The starting design is a nanobody set against peptide methionine sulfoxide reductase MsrA, an enzyme that repairs oxidized methionine.

Target sequence: MNPSQSPSHTPDSRRREVATLGGGCFWCTEAVFNEICGVETVVSGYSGGELANPTYQQVSTGTTGHAEVVQITFNPDQISFRELLDVFFATHDPTTRNRQGADVGPQYRSIILYHTLDQKETAEAVITELNTANLWSAPIVTEVEPFQVFYPAEAYHHDYFKRNPRQPYCQLVIAPKIAKVRKKQGVKLKAV

Starting nanobody: DVQLVESGGGLVQAGGSLRLSCAASGFILNDDVLYWGRQAPGKGREWVSGIRLKENYTAYAKSVKGRFTISRDNAKNTLYLQMNNLKPEDTALYYCARLPPGYHGYSYWGQGTQVTVSS

Predicted structure:
């Protein structure tokens, strides 16, 4: 038995870590993280509540306890969880309880569902640093909770911004978040 | 009740200008997202221009950028679309809409105001 042996970190293009983040409407969050090098997949869905196999309509009632989230599969040798959180906090308002801009309801809350204690500690450290920096007019209210289960959203939600770029929500809400992430320093972006 | 009423349409020659108005009532515009759309005869609905009121962020469809300007008069609770250098392809029924909270599609649209651009 080798309980103290660390995994080998042989370079492998398949090395993966998973993050689960909610920062408002998952169309926005999906579009943002799809811009980032080292991010392999971004899947929109529901997590943080108790209802199993929820539909979008059920979650939209605000009564299921679920948040709209994305589950991000990334290569930690190319982008760290800390760097993902830097993007996360730069691209949504983490100070509004159960709300993101005009999207009101607990499904739009700012939430980090950590998969490991290292993720928890990193999230708490980032929140402390950002609160100390006084970047917003109110304190960060992002929930930091253990990950339990992820339910993928219905297929018509996937790649929504890419498939529907001319919709008003995409142009007025999503596009400016994309522009903001593409101006952010210290983060390598995928080619157009 | 929330209400958006369009006006200012009419007949204009190509190269001319019109100013559309969208009078809002029944809500206070703080975090609202408002937009203008249009529908030409026999064509689908097309996004034209919009504004995020809190951020004072505006965006325009490629076909109208540089020619149309969206603006707001807070005292009158009214959204405007100034349309310059009008072309026959701008002929359409123009409507304004509020992007509702939590809604992730096109808003339902009312009666609108007709703009007809003659060559």
């Amino acid at each position: 038995m080798n309980p103290s042996q660390s995994p080998s970190h042989t370079p492998d293009s398949r090395r993966r870590e998973v993050a689960t983040l909610g920062g408002g409407c998952f169309w926005c969050t999906e579009a943002v993280f799809n811009e980032i090098c080292g991010v392999e997949t971004v899947v929109s869905g529901y997590s943080g509540g108790e209802l199993a196999n929820p539909t979008y309509q059920q979650v939209s009632t605000g009564t299921t306890g679920h948040a709209e989230v994305v589950q991000i599969t990334f290569n930690p040798d190319q982008i760290s969880f800390r760097e993902l959180l830097d993007v996360f906090f730069a691209t949504h308002d983490p100070t509004t309880r159960n709300r993101q801009g005009a999207d009101v309801g607990p499904q739009y809350r700012s939430i980090i569902l950590y998969h490991t204690l290292d993720q928890k500690e990193t999230a708490e450290a980032v929140i402390t640093e950002l609160n100390t920096a006084n970047l917003w007019s109110a304190p960060i209210v992002t929930e930091v909770e253990p990950f339990q289960v992820f339910y993928p959203a219905e297929a018509y939600h996937h790649d929504y911004f890419k498939r529907n770029p001319r919709q008003p929500y995409c142009q007025l809400v999503i596009a400016p978040k994309i522009a903001k992430v593409r101006k952010k320093q210290g983060v390598k972006l995928k080619a157009v | 009740d929330v209400q958006l009423v369009e006006s200012g349409g009419g007949l204009v020659q190509a190269g001319g200008s019109l100013r559309l108005s969208c009078a809002a009532s029944g809500f206070i515009l703080n975090d609202d997202v408002l937009y203008w759309g249009r529908q030409a005869p026999g064509k689908g609905r097309e996004w034209v221009s919009g504004i995020r009121l809190k951020e004072n962020y505006t965006a325009y469809a490629k076909s109208v950028k540089g020619r149309f300007t969206i603006s707001r008069d807070n005292a009158k609770n009214t959204l405007y679309l100034q349309m310059n250098n009008l072309k026959p392809e701008d002929t359409a029924l123009y409507y304004c809409a509020r992007l509702p909270p939590g809604y992730h599609g096109y808003s339902y649209w009312g009666q609108g105001t007709q703009v007809t651009v003659s060559s």

Numbering runs sequentially along each chain and follows no antibody scheme. However plausible they look, all structures and binding effects here are computed predictions, not measurements.

Much of the binder rests on one helical stretch of the target. Binder Val33, Trp47, Arg52 and Tyr57 surround target Leu172, with Arg52 also hydrogen bonding to its backbone. Binder Tyr35 and Leu99 lie against target Pro168 and Tyr169, respectively. Elsewhere, binder Asp31 forms a salt bridge with target Arg99, and His104 in CDR3 meets target Trp27 and Tyr56. Every substitution below is in the binder and is judged against the best design so far.

## Candidate 1: Gly102Tyr

Gly102Tyr, in CDR3, is computed to be favorable and is kept. The glycine only brushes target Tyr56, Asp103 and Tyr108, and the tyrosine only brushes Tyr108, so direct contacts do not explain the gain. Replacing a flexible glycine may restrict the shapes the loop adopts.

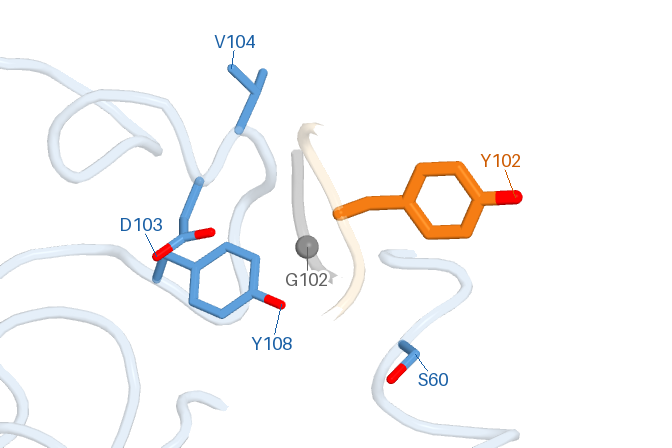
Gly102Tyr, with the old residue in gray, the new in orange, and target Ser60, Asp103, Val104 and Tyr108 in blue. Throughout, dashed lines are the polar contacts of just the one model drawn; the text counts only contacts that most of the models share.

## Candidate 2: His104Trp

His104Trp, also in CDR3, is a large predicted loss. With Tyr102 present, the histidine has no stable target contact, and the variant cannot be placed reliably on the target. The larger indole may not fit, but the contacts leave the cause open.

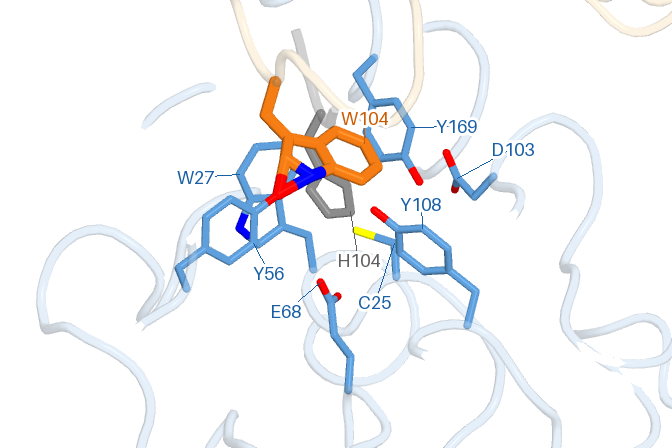
His104Trp among target Cys25, Trp27, Tyr56, Glu68 and Tyr108.

## Candidate 3: Leu99Met

Leu99Met makes a much poorer predicted binder. The CDR3 leucine lies against target Pro168 and Tyr169, whereas methionine yields no dependable complex. Both are hydrophobic, which suggests that a branched shape suits this spot better than a flexible chain.

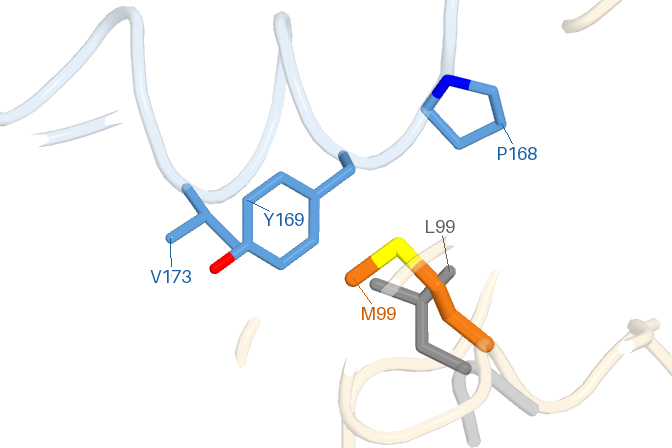
Leu99Met beside target Pro168, Tyr169 and Val173.

## Candidate 4: Tyr35Asn

In CDR1, Tyr35Asn is computed to be strongly unfavorable. Tyrosine rests on target Pro168, a common pairing of aromatic and proline rings. The variant's placement is uncertain, but a short, polar asparagine probably cannot cover that surface.

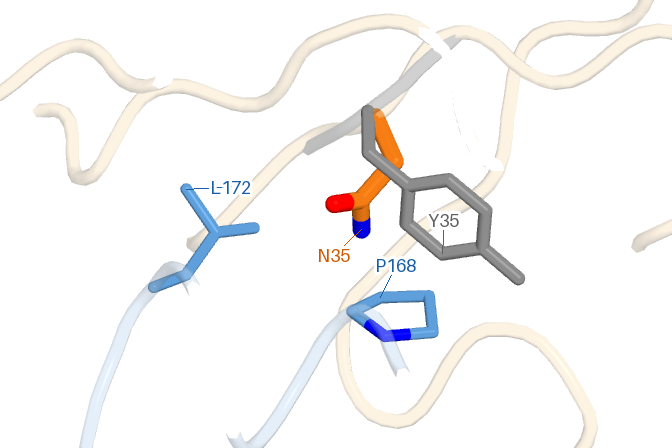
Tyr35Asn, overlaid on the earlier design's pose, near target Pro168 and Leu172.

## Candidate 5: Asp31Ala

Asp31Ala leaves predicted binding about the same and is not kept. In the best design so far, this CDR1 aspartate only grazes target Arg99, and alanine makes no lasting contact. The charge pair seen at the start seems to contribute little at this stage.

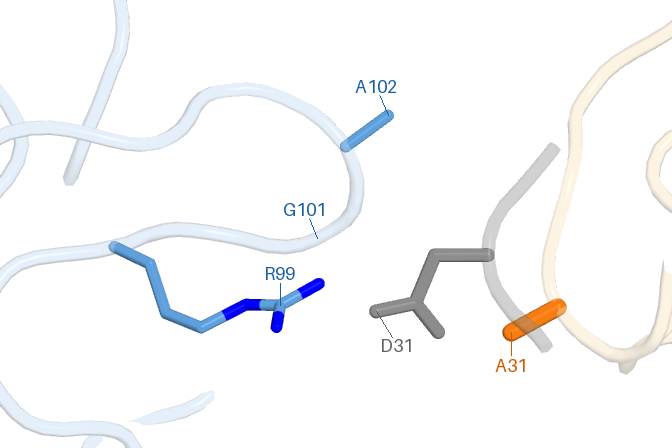
Asp31Ala with target Arg99, Gly101 and Ala102.

## Candidate 6: Ala59Thr

Ala59Thr, in CDR2, brings a large predicted loss. Alanine lightly touches target Gln171 and Leu172, and with threonine no clear binding arrangement emerges. A light contact need not mean spare room, and the branched side chain may crowd its surroundings.

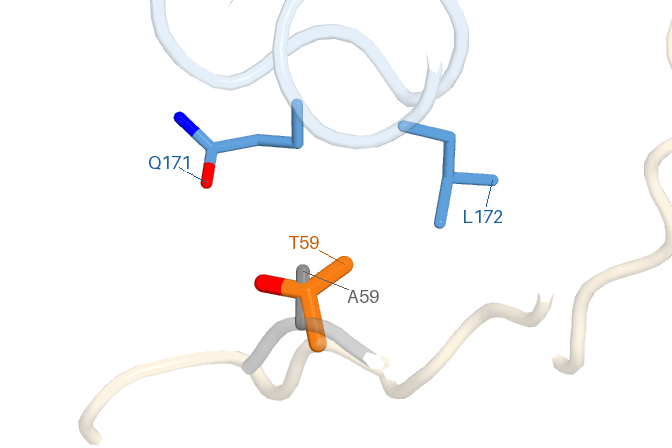
Ala59Thr next to target Gln171 and Leu172.

## Candidate 7: CDR2 and CDR3 together

Ala59Gln, Pro100Tyr, Pro101Tyr and His104Asn together give a much poorer predicted binder. Binder Ala59 skims the target helix, the prolines skim the loop around target Asp103, and His104 has no settled partner. The variant has no reliable placement. Added bulk or lost proline rigidity could be responsible, but no single substitution can be blamed.

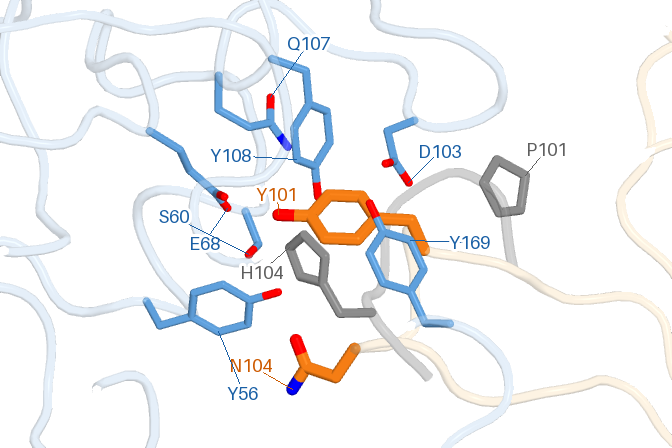
Pro101Tyr and His104Asn, overlaid on the earlier design's pose, with target Tyr56, Asp103, Tyr108 and Tyr169.

## Candidate 8: Tyr57Arg

Tyr57Arg is computed to be highly unfavorable. The CDR2 tyrosine covers target Leu172 and Pro176, while arginine leaves the complex poorly defined. A charged side chain is probably a poor replacement for a ring on this nonpolar patch.

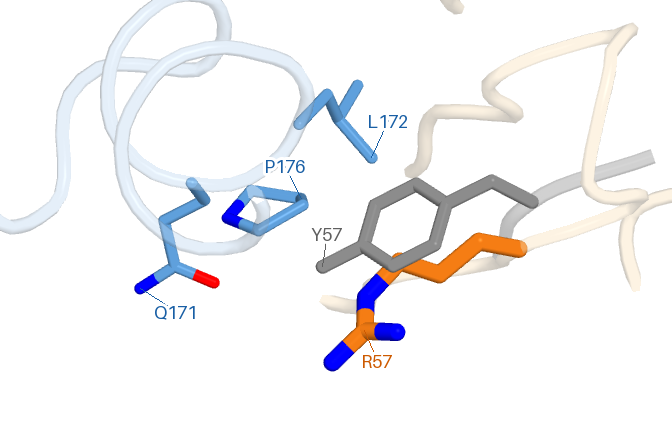
Tyr57Arg beside target Gln171, Leu172 and Pro176.

## Candidate 9: Leu99Ile

Leu99Ile brings a large predicted gain and is carried forward with Gly102Tyr. Isoleucine meets the same target residues as leucine, Pro168 and Tyr169, so the differences lie further along CDR3. Binder Pro101 and Tyr102 now rest against target Val104, and the Tyr102 backbone hydrogen bonds to target Gln107. In this design, binder His104 occupies a pocket lined by target Cys25, Trp27, Asp103, Tyr108 and Tyr169. Isoleucine branches closer to the backbone than leucine and may steady a loop shape that neither leucine nor methionine supports as well.

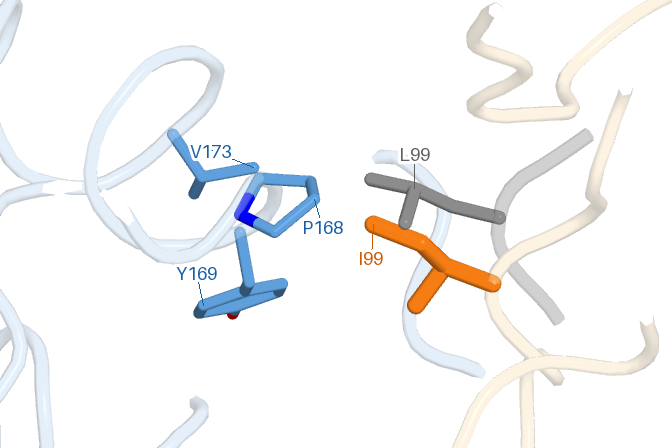
Leu99Ile with target Pro168, Tyr169 and Val173.

## Candidate 10: all three CDRs

Combining Val33Trp, Gly50Val, Tyr102Asn and His104Tyr produces a large predicted loss. Beforehand, binder Val33 presses on target Leu172, Gly50 just reaches it, Tyr102 lies on target Val104, and His104 sits in its pocket. The variant's contacts cannot be trusted. Three substitutions add bulk, so crowding is plausible, but their effects cannot be separated.

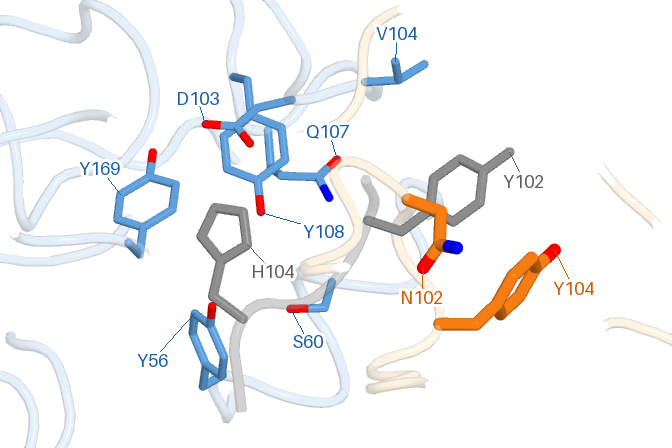
His104Tyr and Tyr102Asn, overlaid on the earlier design's pose, near target Tyr56, Val104, Gln107 and Tyr108.

## Candidate 11: Ser107His

Ser107His, late in CDR3, gives a poorer predicted binder. Neither side chain holds a contact with the target, but the hydrogen bond from the binder's Tyr102 backbone to target Tyr108 disappears. The effect probably travels through the shape of the loop.

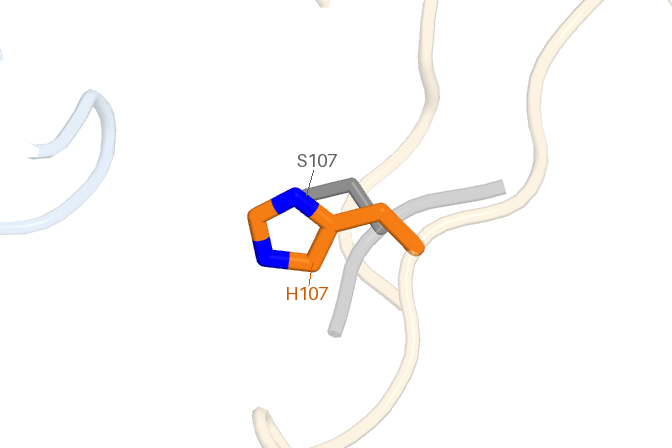
Ser107His, with no target residue close enough to be drawn.

## Candidate 12: Tyr103Asp

Tyr103Asp is computed to be unfavorable. The CDR3 tyrosine lies against target Tyr56 and Ser60, while aspartate keeps only Tyr56 and hydrogen bonds to it. Binder His104 gains a hydrogen bond to target Tyr108 but loses its backbone bond to Tyr56, and binder Tyr102 lets go of target Val104 and Gln107. The new bonds apparently do not repay those losses.

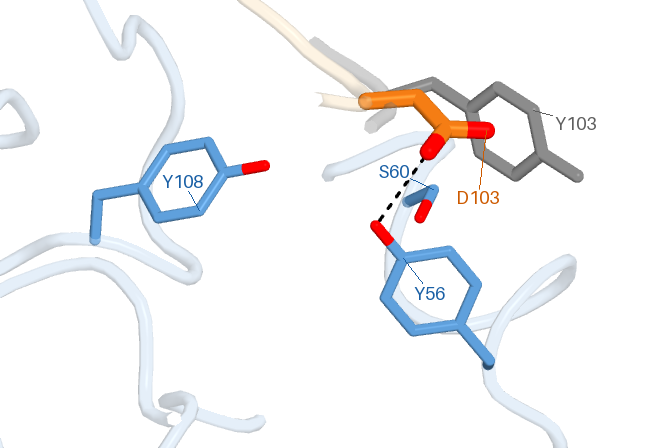
Tyr103Asp with target Tyr56, Ser60 and Tyr108.

## Candidate 13: Tyr35Trp

Tyr35Trp is a large predicted loss. Tyrosine sits on target Pro168, and the tryptophan variant finds no convincing placement. Since the smaller asparagine also fares badly, this position seems to need tyrosine's size and shape, beyond aromatic character alone.

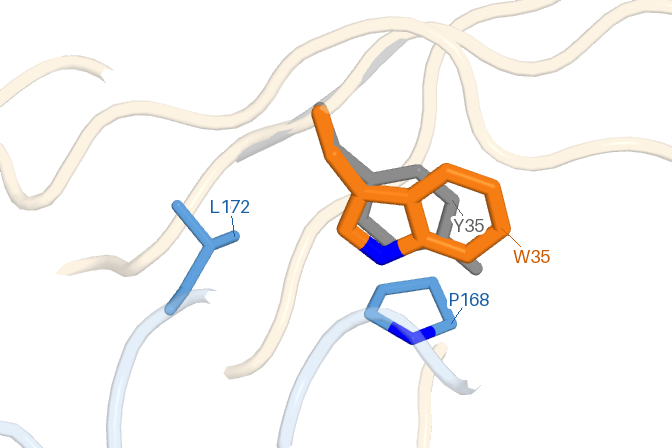
Tyr35Trp, overlaid on the earlier design's pose, beside target Pro168 and Leu172.

## Candidate 14: Pro101Ala

With Pro101Ala, the nanobody is a poorer predicted binder. Both residues touch target Val104 and share a backbone-to-backbone hydrogen bond with it, so the contacts do not account for the difference. Proline may help by holding CDR3 in its bound shape.

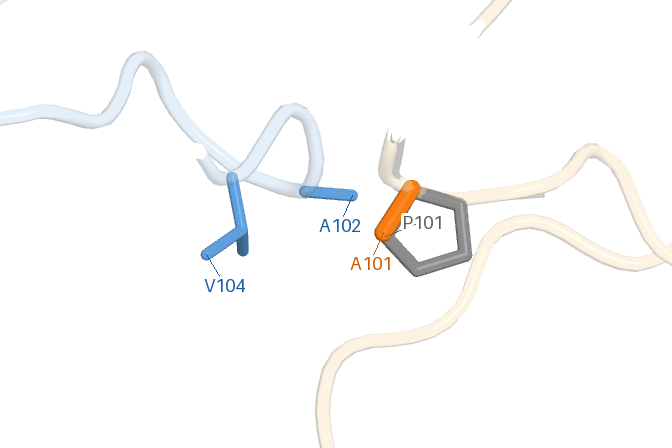
Pro101Ala near target Ala102 and Val104.

## Candidate 15: Tyr103Thr

Tyr103Thr is computed to be strongly unfavorable. The ring that meets target Tyr56 and Ser60 is removed, and the complex becomes uncertain. Aspartate is also small yet costs less, so threonine's branching near the backbone may add a penalty of its own.

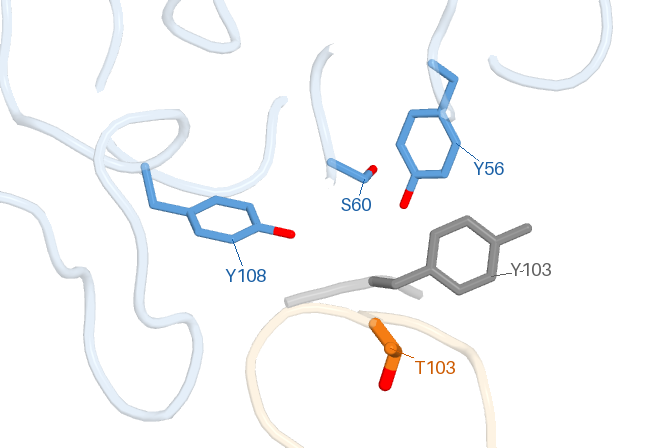
Tyr103Thr beside target Tyr56, Ser60 and Tyr108.

## Candidate 16: His104Asp

His104Asp makes a much poorer predicted binder. Histidine fills the largely aromatic pocket and hydrogen bonds to target Asp103, whereas the variant has no well-defined position. Aspartate would offer less surface and bring negative charge near target Asp103 and Glu68, a likely source of repulsion.

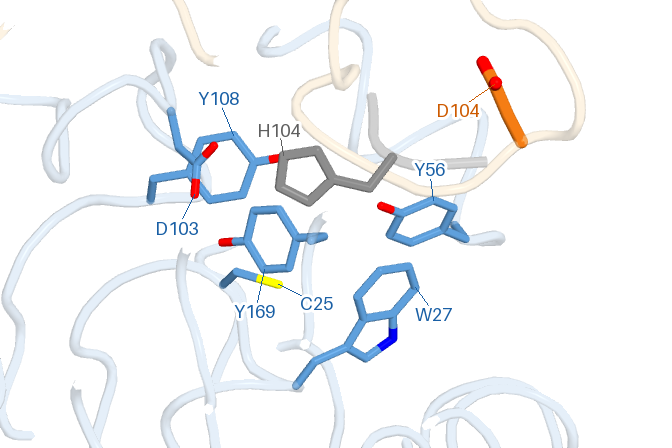
His104Asp, overlaid on the earlier design's pose, among target Cys25, Trp27, Asp103, Tyr108 and Tyr169.

## Candidate 17: Gly105Leu

Gly105Leu is a predicted gain and joins Leu99Ile and Gly102Tyr. The CDR3 glycine scarcely reaches target Tyr56, while leucine nestles against target Trp27, Tyr56, Tyr156 and His157. Burying a nonpolar side chain among these rings probably explains the improvement.

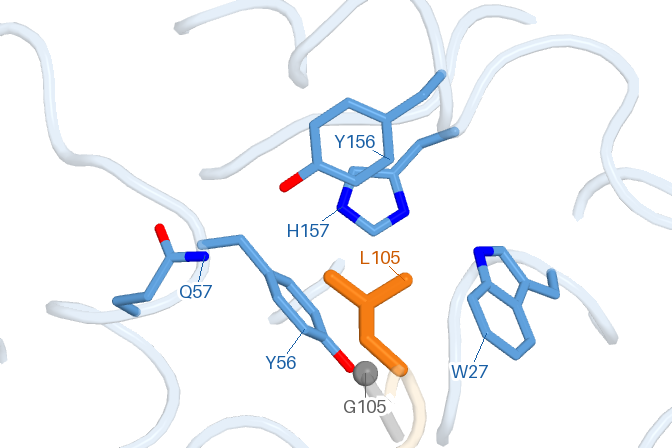
Gly105Leu with target Trp27, Tyr56, Tyr156 and His157.

## Candidate 18: several CDR3 positions

Pro100Asp, Tyr103Asp, His104Arg and Ser107His are together computed to be favorable, and all are kept. Arg104 retains histidine's contacts with target Cys25, Trp27 and Tyr169 and its backbone hydrogen bond to Tyr56. It trades the bond to target Asp103 for a salt bridge with Glu68 and a hydrogen bond to Tyr108. Binder Asp103 touches target Tyr56 and Ser60, as tyrosine did, and adds a hydrogen bond to Tyr56. Positions 100 and 107 have no stable contact before or after, and binder Ile99 loses target Pro168.

Tyr103Asp and Ser107His are each predicted losses alone in an earlier background, so context may matter. Arginine's salt bridge is an appealing explanation, but no candidate isolates it.

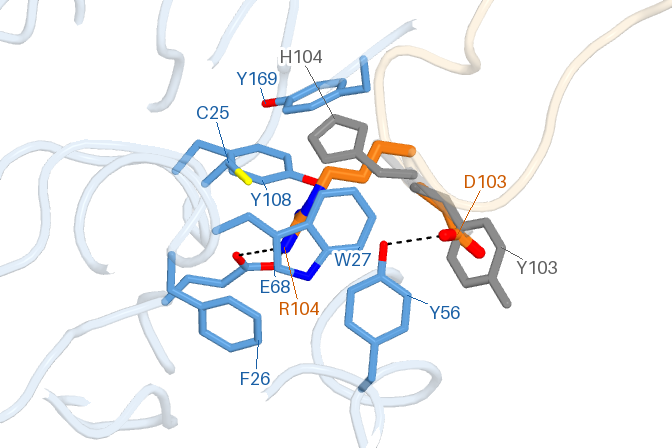
His104Arg and Tyr103Asp among target Cys25, Trp27, Tyr56, Glu68, Tyr108 and Tyr169.

## The best design overall

Candidate 18 is the best overall and a far better predicted binder than the start. It carries Leu99Ile, Pro100Asp, Gly102Tyr, Tyr103Asp, His104Arg, Gly105Leu and Ser107His, all in CDR3.

Final sequence: DVQLVESGGGLVQAGGSLRLSCAASGFILNDDVLYWGRQAPGKGREWVSGIRLKENYTAYAKSVKGRFTISRDNAKNTLYLQMNNLKPEDTALYYCARIDPYDRLYHYWGQGTQVTVSS

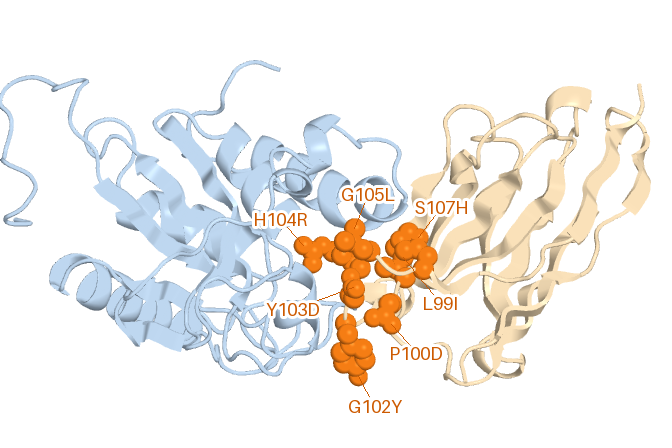
The final complex, with the target in pale blue, the binder in pale orange, and side chains that differ from the start as orange spheres.

## What this target wants

Along the target helix from Pro168 to Pro176, the predictions favor a close, largely nonpolar fit: binder Tyr35 and Tyr57 against the prolines, Val33, Trp47 and Arg52 around Leu172, and a small alanine at 59.

In CDR3, they favor isoleucine at 99 against target Tyr169, with proline at 101 and tyrosine at 102 along target Val104. Position 104 suits a hydrogen bond donor that can reach an acidic residue in the aromatic pocket, either histidine or, with its accompanying substitutions, arginine. Leucine at 105 covers target Trp27 and Tyr56. At 103, tyrosine is preferred among single changes, and aspartate appears in a gain only in combination.

The predictions argue against methionine at 99, threonine at 59 or 103, alanine at 101, arginine at 57, asparagine or tryptophan at 35, and aspartate or tryptophan at 104.